# Fitting a minibinder to a DUF1905 protein

The chemical problem was a mixed surface. The site on our target, a DUF1905 domain-containing protein from Sulfolobaceae, set a tryptophan, valines and histidines among charged side chains. A binder had to cover nonpolar surface while leaving those charges either water or a suitable partner.

The target sequence: MSTKTTEQKVLYKIPNRSVFLHSSHKGKEYYGVALPWRVVKELVGKTLNVTLVLPDGKTLSVWGVEVTHTKGRPAIMVPVKNSDRLKGVKKVDVVVNAVADDE

The starting minibinder, 87 residues long: SDYRLYIRYGRYRFFAYYDEEERMYVAVKERLLPPRKAAAEEGEVEEDENGYPRGPYRLLKVETVPTFEEAERVALRWYREAVAAAQ

The predicted pose of the binder on its target:
């Protein structure tokens, strides 16, 4: 049984966010998911656990990330181990499950 | 790409920026992060069209305001605070 992760709390949702190719390194592609500045300003200094909802309805957990500013946009970076899940994906919904202070 | 008041101070940068998608002005203080270990081993840091590293940056302060002048004042205040803290 895939751990039905004990129901992830949903703090809020950020729909329809662009997935962008950040960089490639040795055949691995690194993707980011752009976030709007109105949301990002509330997340400075925070660590996030998010769930990405893919167009096919499947999900991808991205835990313990910070919003960075890279390639001209505020974004979360998706760990490379999950890159194959994002190949060809243009848009995702971002569900914020947890926010914690970094200190 | 239309930064106003763009200041670098060590690994910090401070700027005012107009975000066309959300139509707001943004003041930003951020710090350049070290490159990932694999990228550092290859010795390559991507740069923007002005020769500045594209990142990644850790966001330290962000403020949204209705005018460039306000964003510039906020970003400049953060720069002055960073300089004072380094004394």
């Amino acid at each position: 049984m895939s751990t039905k992760t004990t129901e992830q709390k949903v703090l809020y949702k950020i729909p329809n966010r662009s997935v962008f190719l950040h960089s490639s390194h040795k055949g691995k592609e690194y993707y980011g998911v752009a976030l709007p500045w109105r949301v990002v300003k509330e997340l400075v200094g925070k660590t996030l656990n998010v769930t990405l909802v893919l167009p096919d309805g499947k999900t991808l957990s991205v835990w313990g990330v910070e919003v960075t500013h890279t390639k001209g946009r505020p974004a979360i970076m998706v760990p490379v181990k999950n890159s194959d899940r994002l190949k060809g994906v243009k848009k995702v919904d971002v569900v914020v499950n947890a926010v914690a202070d970094d200190e | 790409s239309d930064y106003r008041l763009y200041i670098r101070y060590g690994r910090y940068r401070f700027f005012a920026y107009y975000d066309e998608e959300e139509r707001m002005y943004v003041a930003v203080k951020e710090r350049l992060l070290p490159p990932r270990k694999a990228a550092a081993e290859e010795g390559e840091v991507e740069e923007d069209e002005n020769g500045y590293p594209r990142g990644p940056y850790r966001l330290l302060k962000v403020e949204t305001v209705p005018t460039f002048e306000e964003a510039e004042r906020v970003a400049l205040r953060w720069y002055r605070e960073a300089v004072a803290a380094a004394q």

Each candidate was made from the best design so far and compared with it. All structures and binding effects were computed, and confirming them would take experiments.

## p.Asp19Gly and p.Glu42Lys

When p.Asp19Gly and p.Glu42Lys were applied, binding was predicted to weaken. The binder's strand residue Asp19 had rested against target Trp37, and its loop residue Glu42 against target His25. The candidate could not be placed reliably, and the effects of side-chain loss and charge reversal could not be separated.

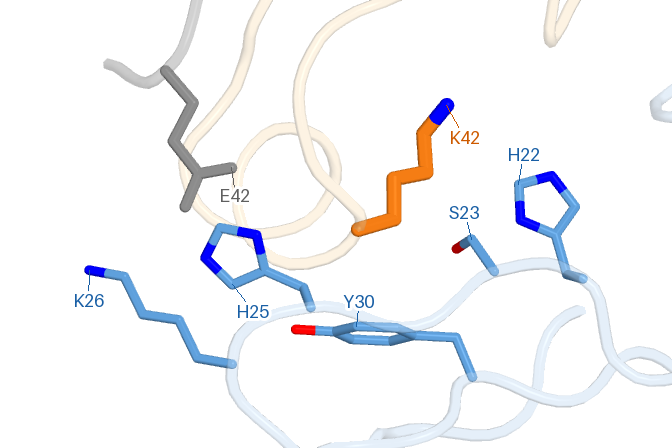
Here p.Glu42Lys is laid onto the earlier pose, old side chain gray and new orange, with target His22, Ser23, His25, Lys26 and Tyr30 in blue. Each close-up shows one of several predicted models, with close polar atoms joined by dashes; the discussion ignores those that don't recur across predictions.

## p.Val83Ala

With the binder carrying p.Val83Ala, affinity was expected to hold steady. Neither side chain at this helix position kept contact with the target, which probably explained the indifference.

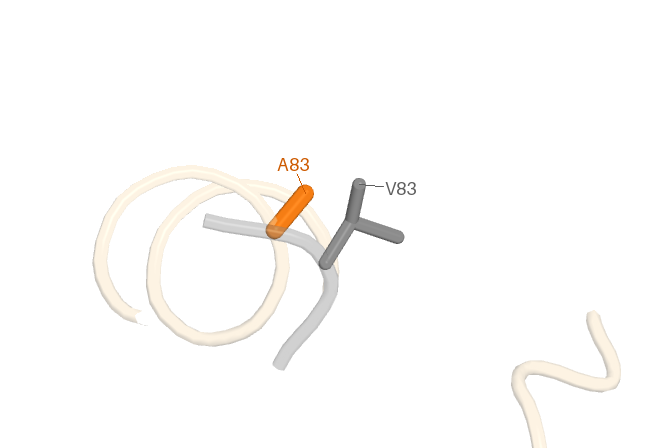
The substitution p.Val83Ala, with no target residue near enough to draw.

## p.Val28Met

In sum, p.Val28Met was a predicted setback. Valine, on the binder's third strand, had leaned on target Trp37. The longer methionine may have fitted poorly there, although no dependable complex emerged to show it.

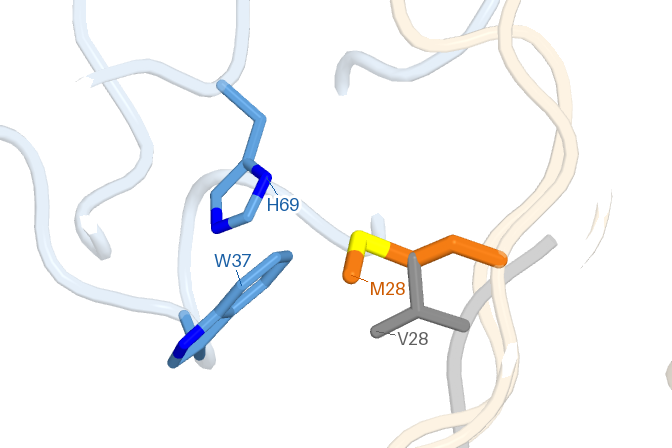
The substitution p.Val28Met beside target Trp37 and His69.

## p.Ala38Ser

The substitution p.Ala38Ser seemed not to matter for modelled binding. This loop alanine had touched target His25, whereas serine found no lasting partner, suggesting that the contact was worth little.

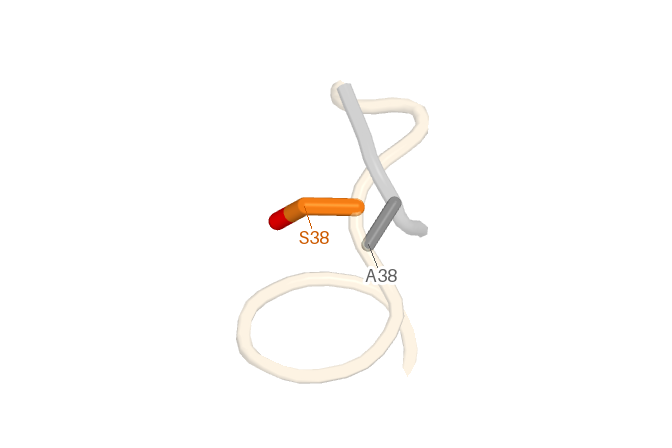
The old binder laid onto the new pose at p.Ala38Ser, with no target residue in range.

## p.Arg58Met

Following p.Arg58Met, the binder was predicted to hold about as tightly as the best design so far. Arginine on its fourth strand had formed salt bridges with target Glu66 and Asp102, while methionine only grazed Glu66. Perhaps competition from water left those bridges little net value.

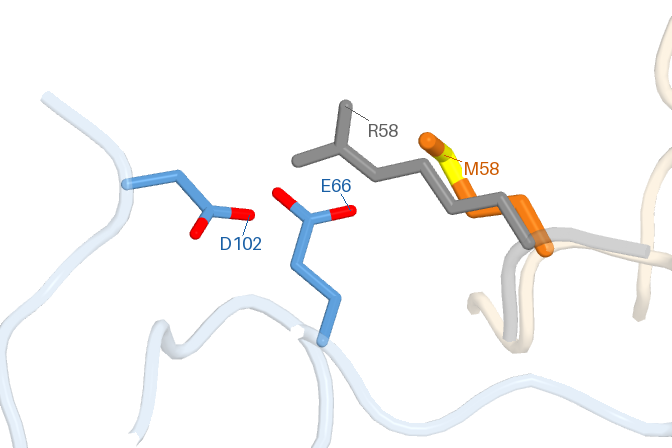
The substitution p.Arg58Met with target Glu66 and Asp102.

## p.Glu22Tyr and p.Thr64Tyr

When p.Glu22Tyr and p.Thr64Tyr went in together, computed binding weakened sharply. The binder's loop residue Glu22 had lain against target Pro36, Trp37 and Arg38, hydrogen bonding to the backbone of the latter two and pairing with Arg38's charge. Binder Thr64, on the fourth strand, had hydrogen bonded to target Lys41. The bulky, neutral rings gave no trustworthy placement, and either could have been responsible.

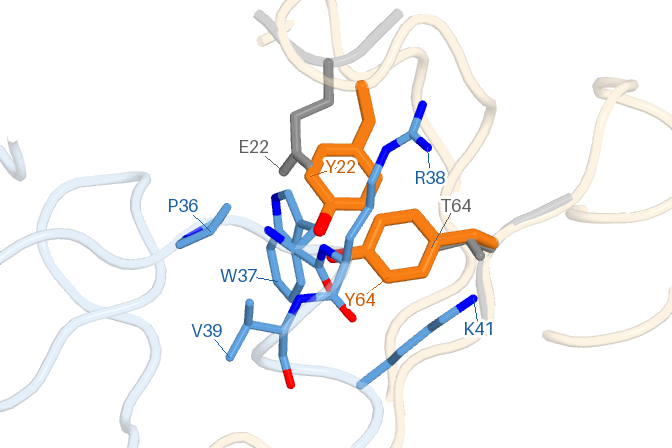
The substitutions p.Glu22Tyr and p.Thr64Tyr laid onto the earlier pose, with target Pro36, Trp37, Arg38, Val39 and Lys41.

## p.Asp19Gln

For a binder carrying p.Asp19Gln, expected affinity fell. Aspartate had sat against target Trp37, and with glutamine the arrangement became uncertain. Either the shorter reach or the negative charge of aspartate may have suited this spot.

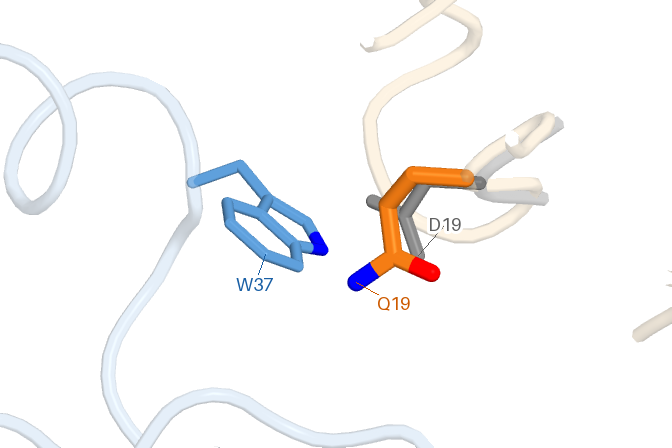
The substitution p.Asp19Gln next to target Trp37.

## p.Glu22Gln

The computed verdict on p.Glu22Gln was a setback, with no well-defined complex. Glutamine kept glutamate's approximate shape but could not form its salt bridge with target Arg38, so charge probably mattered here.

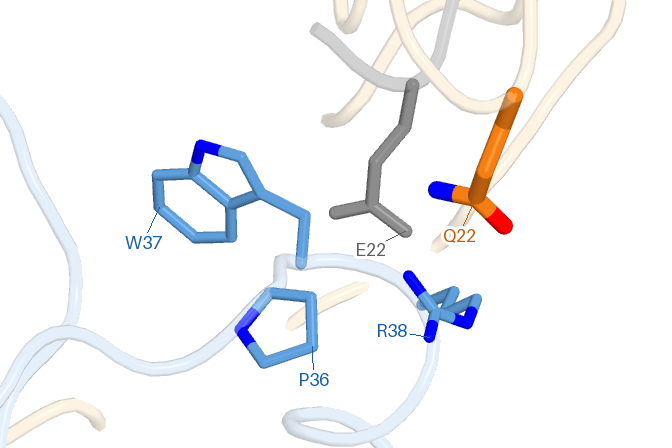
The substitution p.Glu22Gln with target Pro36, Trp37 and Arg38.

## p.Arg36Trp

The substitution p.Arg36Trp seemed to hurt predicted binding. This loop arginine had only brushed target Tyr30, and the tryptophan candidate's position was unresolved. The contacts did not explain the loss.

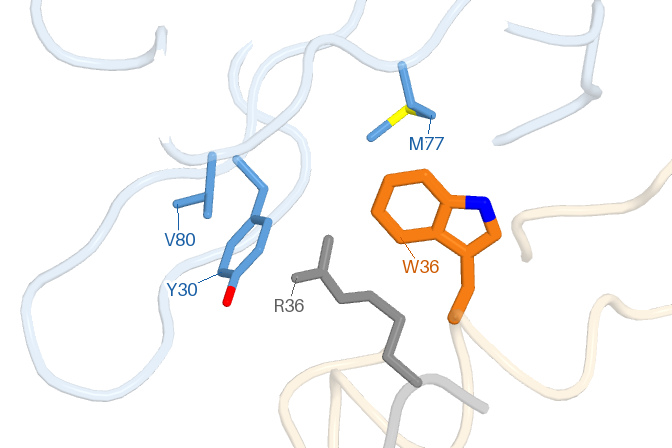
The substitution p.Arg36Trp with target Tyr30, Met77 and Val80.

## p.Ala38His

Following p.Ala38His, modelled binding stayed about as tight. Histidine lay against target His25 just as alanine had. As with serine, this loop position appeared tolerant.

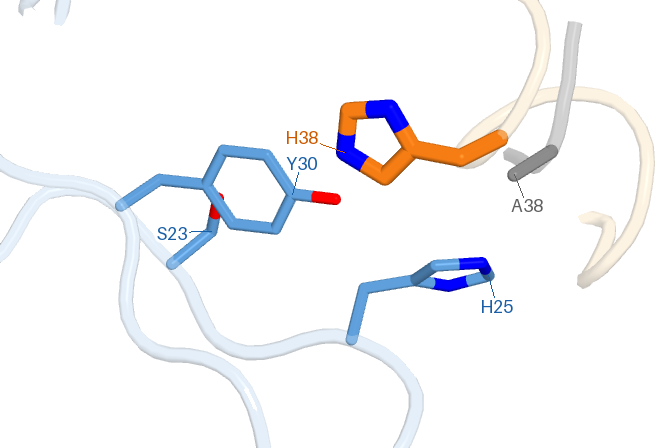
The substitution p.Ala38His near target Ser23, His25 and Tyr30.

## p.Phe15Tyr

When p.Phe15Tyr was applied, the hold on the target was expected to weaken. Phenylalanine on the binder's second strand had pressed against target His69. An added hydroxyl may have crowded that area, but no reliable geometry was available to check. The starting design remained the best so far.

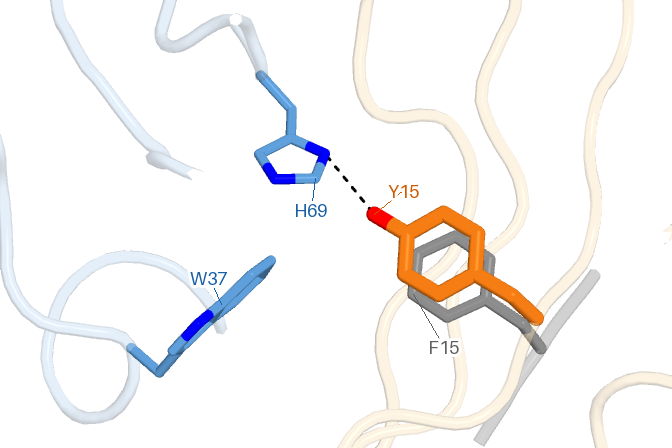
The substitution p.Phe15Tyr with target Trp37 and His69.

## p.Thr64Leu

Once the binder carried p.Thr64Leu, its predicted affinity rose greatly. Threonine had touched and hydrogen bonded to target Lys41. Leucine gave up that bond but nestled against target Trp37, Arg38 and Lys41.

Arginine and lysine offered hydrocarbon stems beneath their charged tips, so leucine plausibly covered a nonpolar patch that they shared with the tryptophan. That apparently outweighed binder Glu22 losing contact with target Pro36, and binder Met24 with target Arg38. The substitution was carried forward.

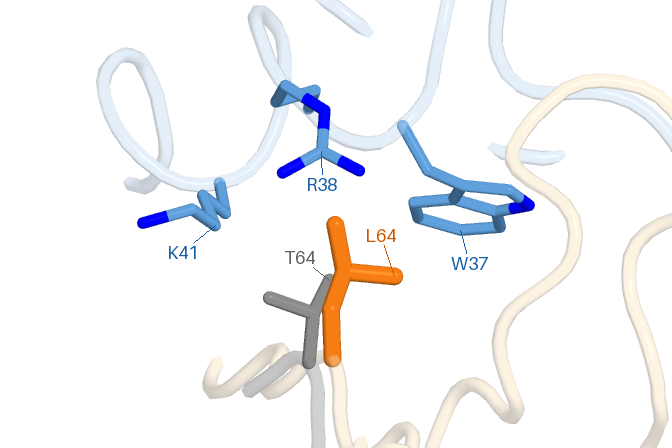
The substitution p.Thr64Leu among target Trp37, Arg38 and Lys41.

## p.Asp19Phe and p.Val26Gly

Together, p.Asp19Phe and p.Val26Gly amounted to a large predicted setback. Both original strand residues had touched target Trp37, and the candidate had no convincing bound arrangement. Phenylalanine might have crowded the tryptophan, or glycine might have left a gap and loosened the third strand.

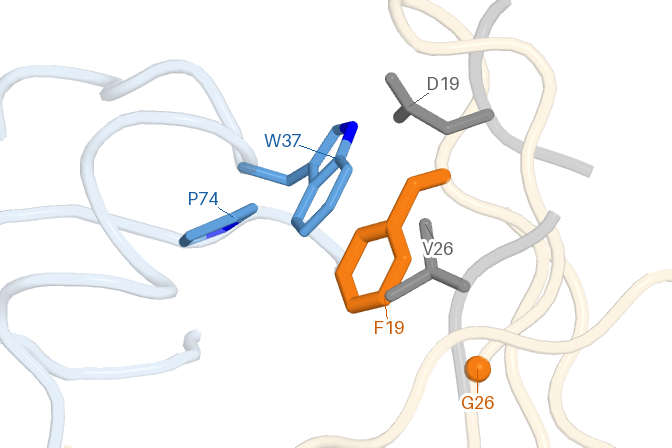
The substitutions p.Asp19Phe and p.Val26Gly with target Trp37 and Pro74.

## p.Asp2Pro

The substitution p.Asp2Pro appeared to make little difference to computed binding. In this loop near the binder's amino terminus, neither residue engaged the target consistently, and the candidate was set aside.

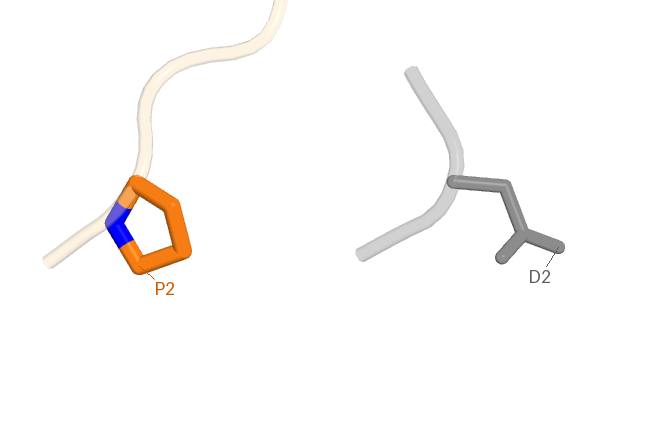
The old binder laid onto the new pose at p.Asp2Pro, with no target residue close enough to show.

## p.Phe15Thr

Following p.Phe15Thr, the binder was predicted to bind more tightly. Threonine scarcely reached target His69, against which phenylalanine had rested, but other binder residues engaged that histidine: Tyr3 lay against it, Tyr17 hydrogen bonded to it, and Arg13 bonded to its backbone. Meanwhile, binder Glu22 stopped packing against target Trp37, and binder Glu46 lost its salt bridge with target Lys71.

A smaller side chain may have made room for its neighbours, a reading consistent with tyrosine's poorer result. Thr15 joined Leu64 in the best design so far.

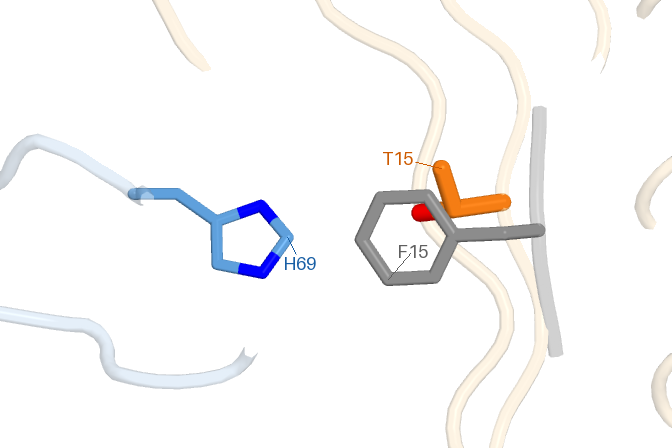
The substitution p.Phe15Thr beside target His69.

## p.Arg54Val and p.Val62Ala

When p.Arg54Val and p.Val62Ala were applied, modelled binding weakened greatly. At binder loop position 54, valine removed a positive charge near target Lys71 and made a backbone hydrogen bond with target Thr70. On the fourth strand, alanine kept valine's contact with target Trp37 but lost Lys41 and Val44. Lost packing was a plausible cause, though neither substitution was tried alone.

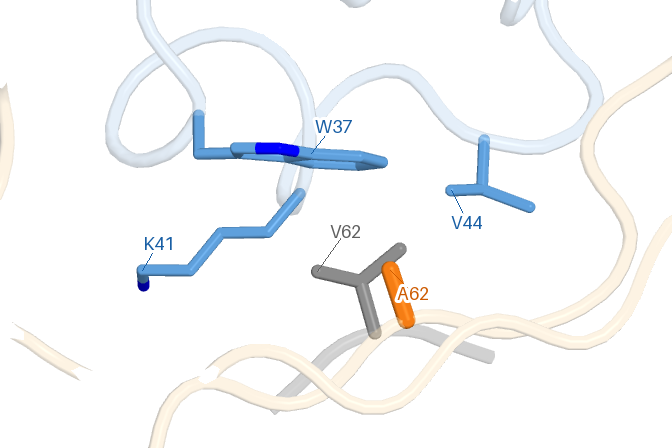
The substitution p.Val62Ala with target Trp37, Lys41 and Val44.

## p.Tyr57Gln

With p.Tyr57Gln in the binder, affinity was expected to stay level. This fourth-strand tyrosine had skimmed target Val67 and Thr68, while glutamine made a backbone hydrogen bond with Thr68 and met His69. However, the binder shifted and its Tyr3 left target His69, possibly cancelling the gains.

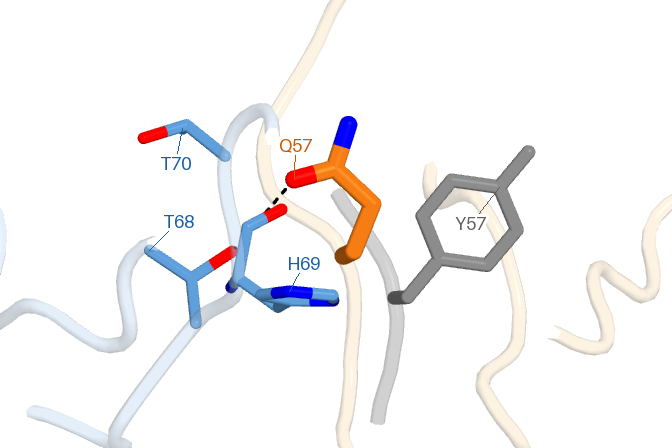
The substitution p.Tyr57Gln alongside target Thr68, His69 and Thr70.

## p.Glu42Leu and p.Arg58Lys

Overall, p.Glu42Leu with p.Arg58Lys was a neutral change in the predictions. Glutamate had hardly reached target His25, whereas leucine met target Met77 and made a backbone hydrogen bond with Ser23. Lysine preserved the salt bridges to target Glu66 and Asp102.

Binder Glu22 and Glu46 recovered their respective contacts with target Trp37 and Lys71, but binder Arg13 lost its bond to target His69. The exchanges apparently balanced, and neither substitution was kept.

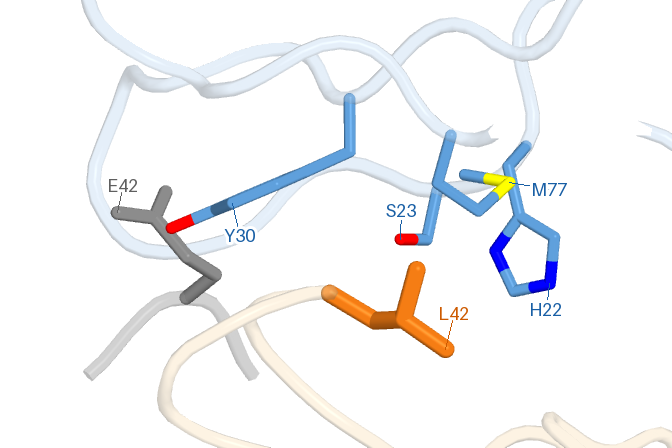
The old binder laid onto the new pose at p.Glu42Leu, with target His22, Ser23, Tyr30 and Met77.

## p.Asp2Pro and p.Tyr57Ile

The pair p.Asp2Pro and p.Tyr57Ile seemed to help predicted binding. Where aspartate had grazed target Lys71, proline settled against Lys71 and Gly72. Isoleucine, a shape well suited to strands, kept tyrosine's faint contacts with target Val67 and Thr68 and also brushed His69.

Proline alone had been neutral, but that was before p.Phe15Thr, so neither substitution could take sole credit. Both were kept.

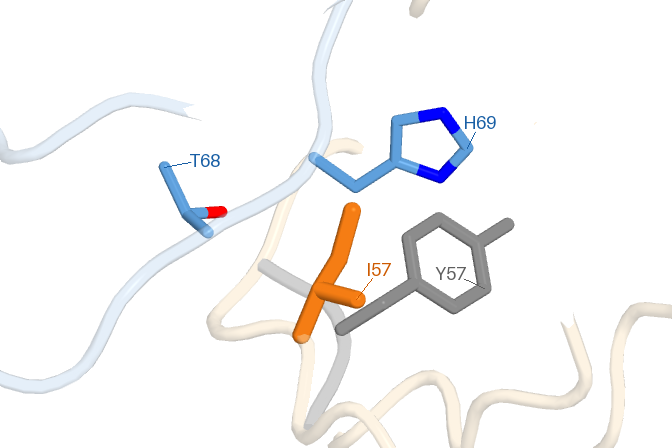
The substitution p.Tyr57Ile with target Thr68 and His69.

## p.Asp2Pro, p.Phe15Thr, p.Tyr57Ile and p.Thr64Leu together

The best design overall carried these four substitutions. Its predicted binding was far better than the start's, and its interface was modelled with confidence.

Its sequence: SPYRLYIRYGRYRFTAYYDEEERMYVAVKERLLPPRKAAAEEGEVEEDENGYPRGPIRLLKVELVPTFEEAERVALRWYREAVAAAQ

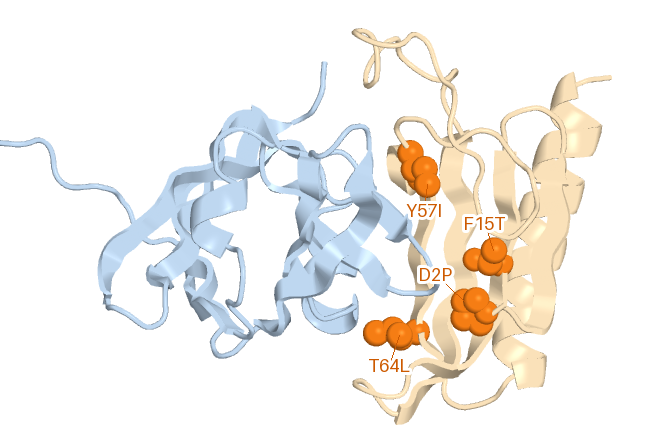
The whole final complex, target pale blue and binder pale orange, with side chains that differ from the start as orange spheres.

So what did this target want? Around its Trp37, the predictions favored aliphatic side chains on the binder's strands: Val26, Val28, Leu59, Val62 and Leu64, the last also covering target Arg38 and Lys41. They favored keeping binder Asp19 beside that tryptophan, and a negatively charged Glu22 facing target Arg38.

Around target His69, they favored a small threonine at binder position 15, with binder Tyr3, Tyr17 and Glu30 supplying packing and hydrogen bonds. Binder Pro2 and Ile57 were favored as a pair, while positions 38, 58 and 83 tolerated what was tried.

The predictions argued against enlarging binder Val28, neutralizing Glu22, replacing Asp19, or placing tyrosine at 15 or tryptophan at 36. Trimming binder Val26 or Val62 also looked risky, although that evidence came only from paired substitutions.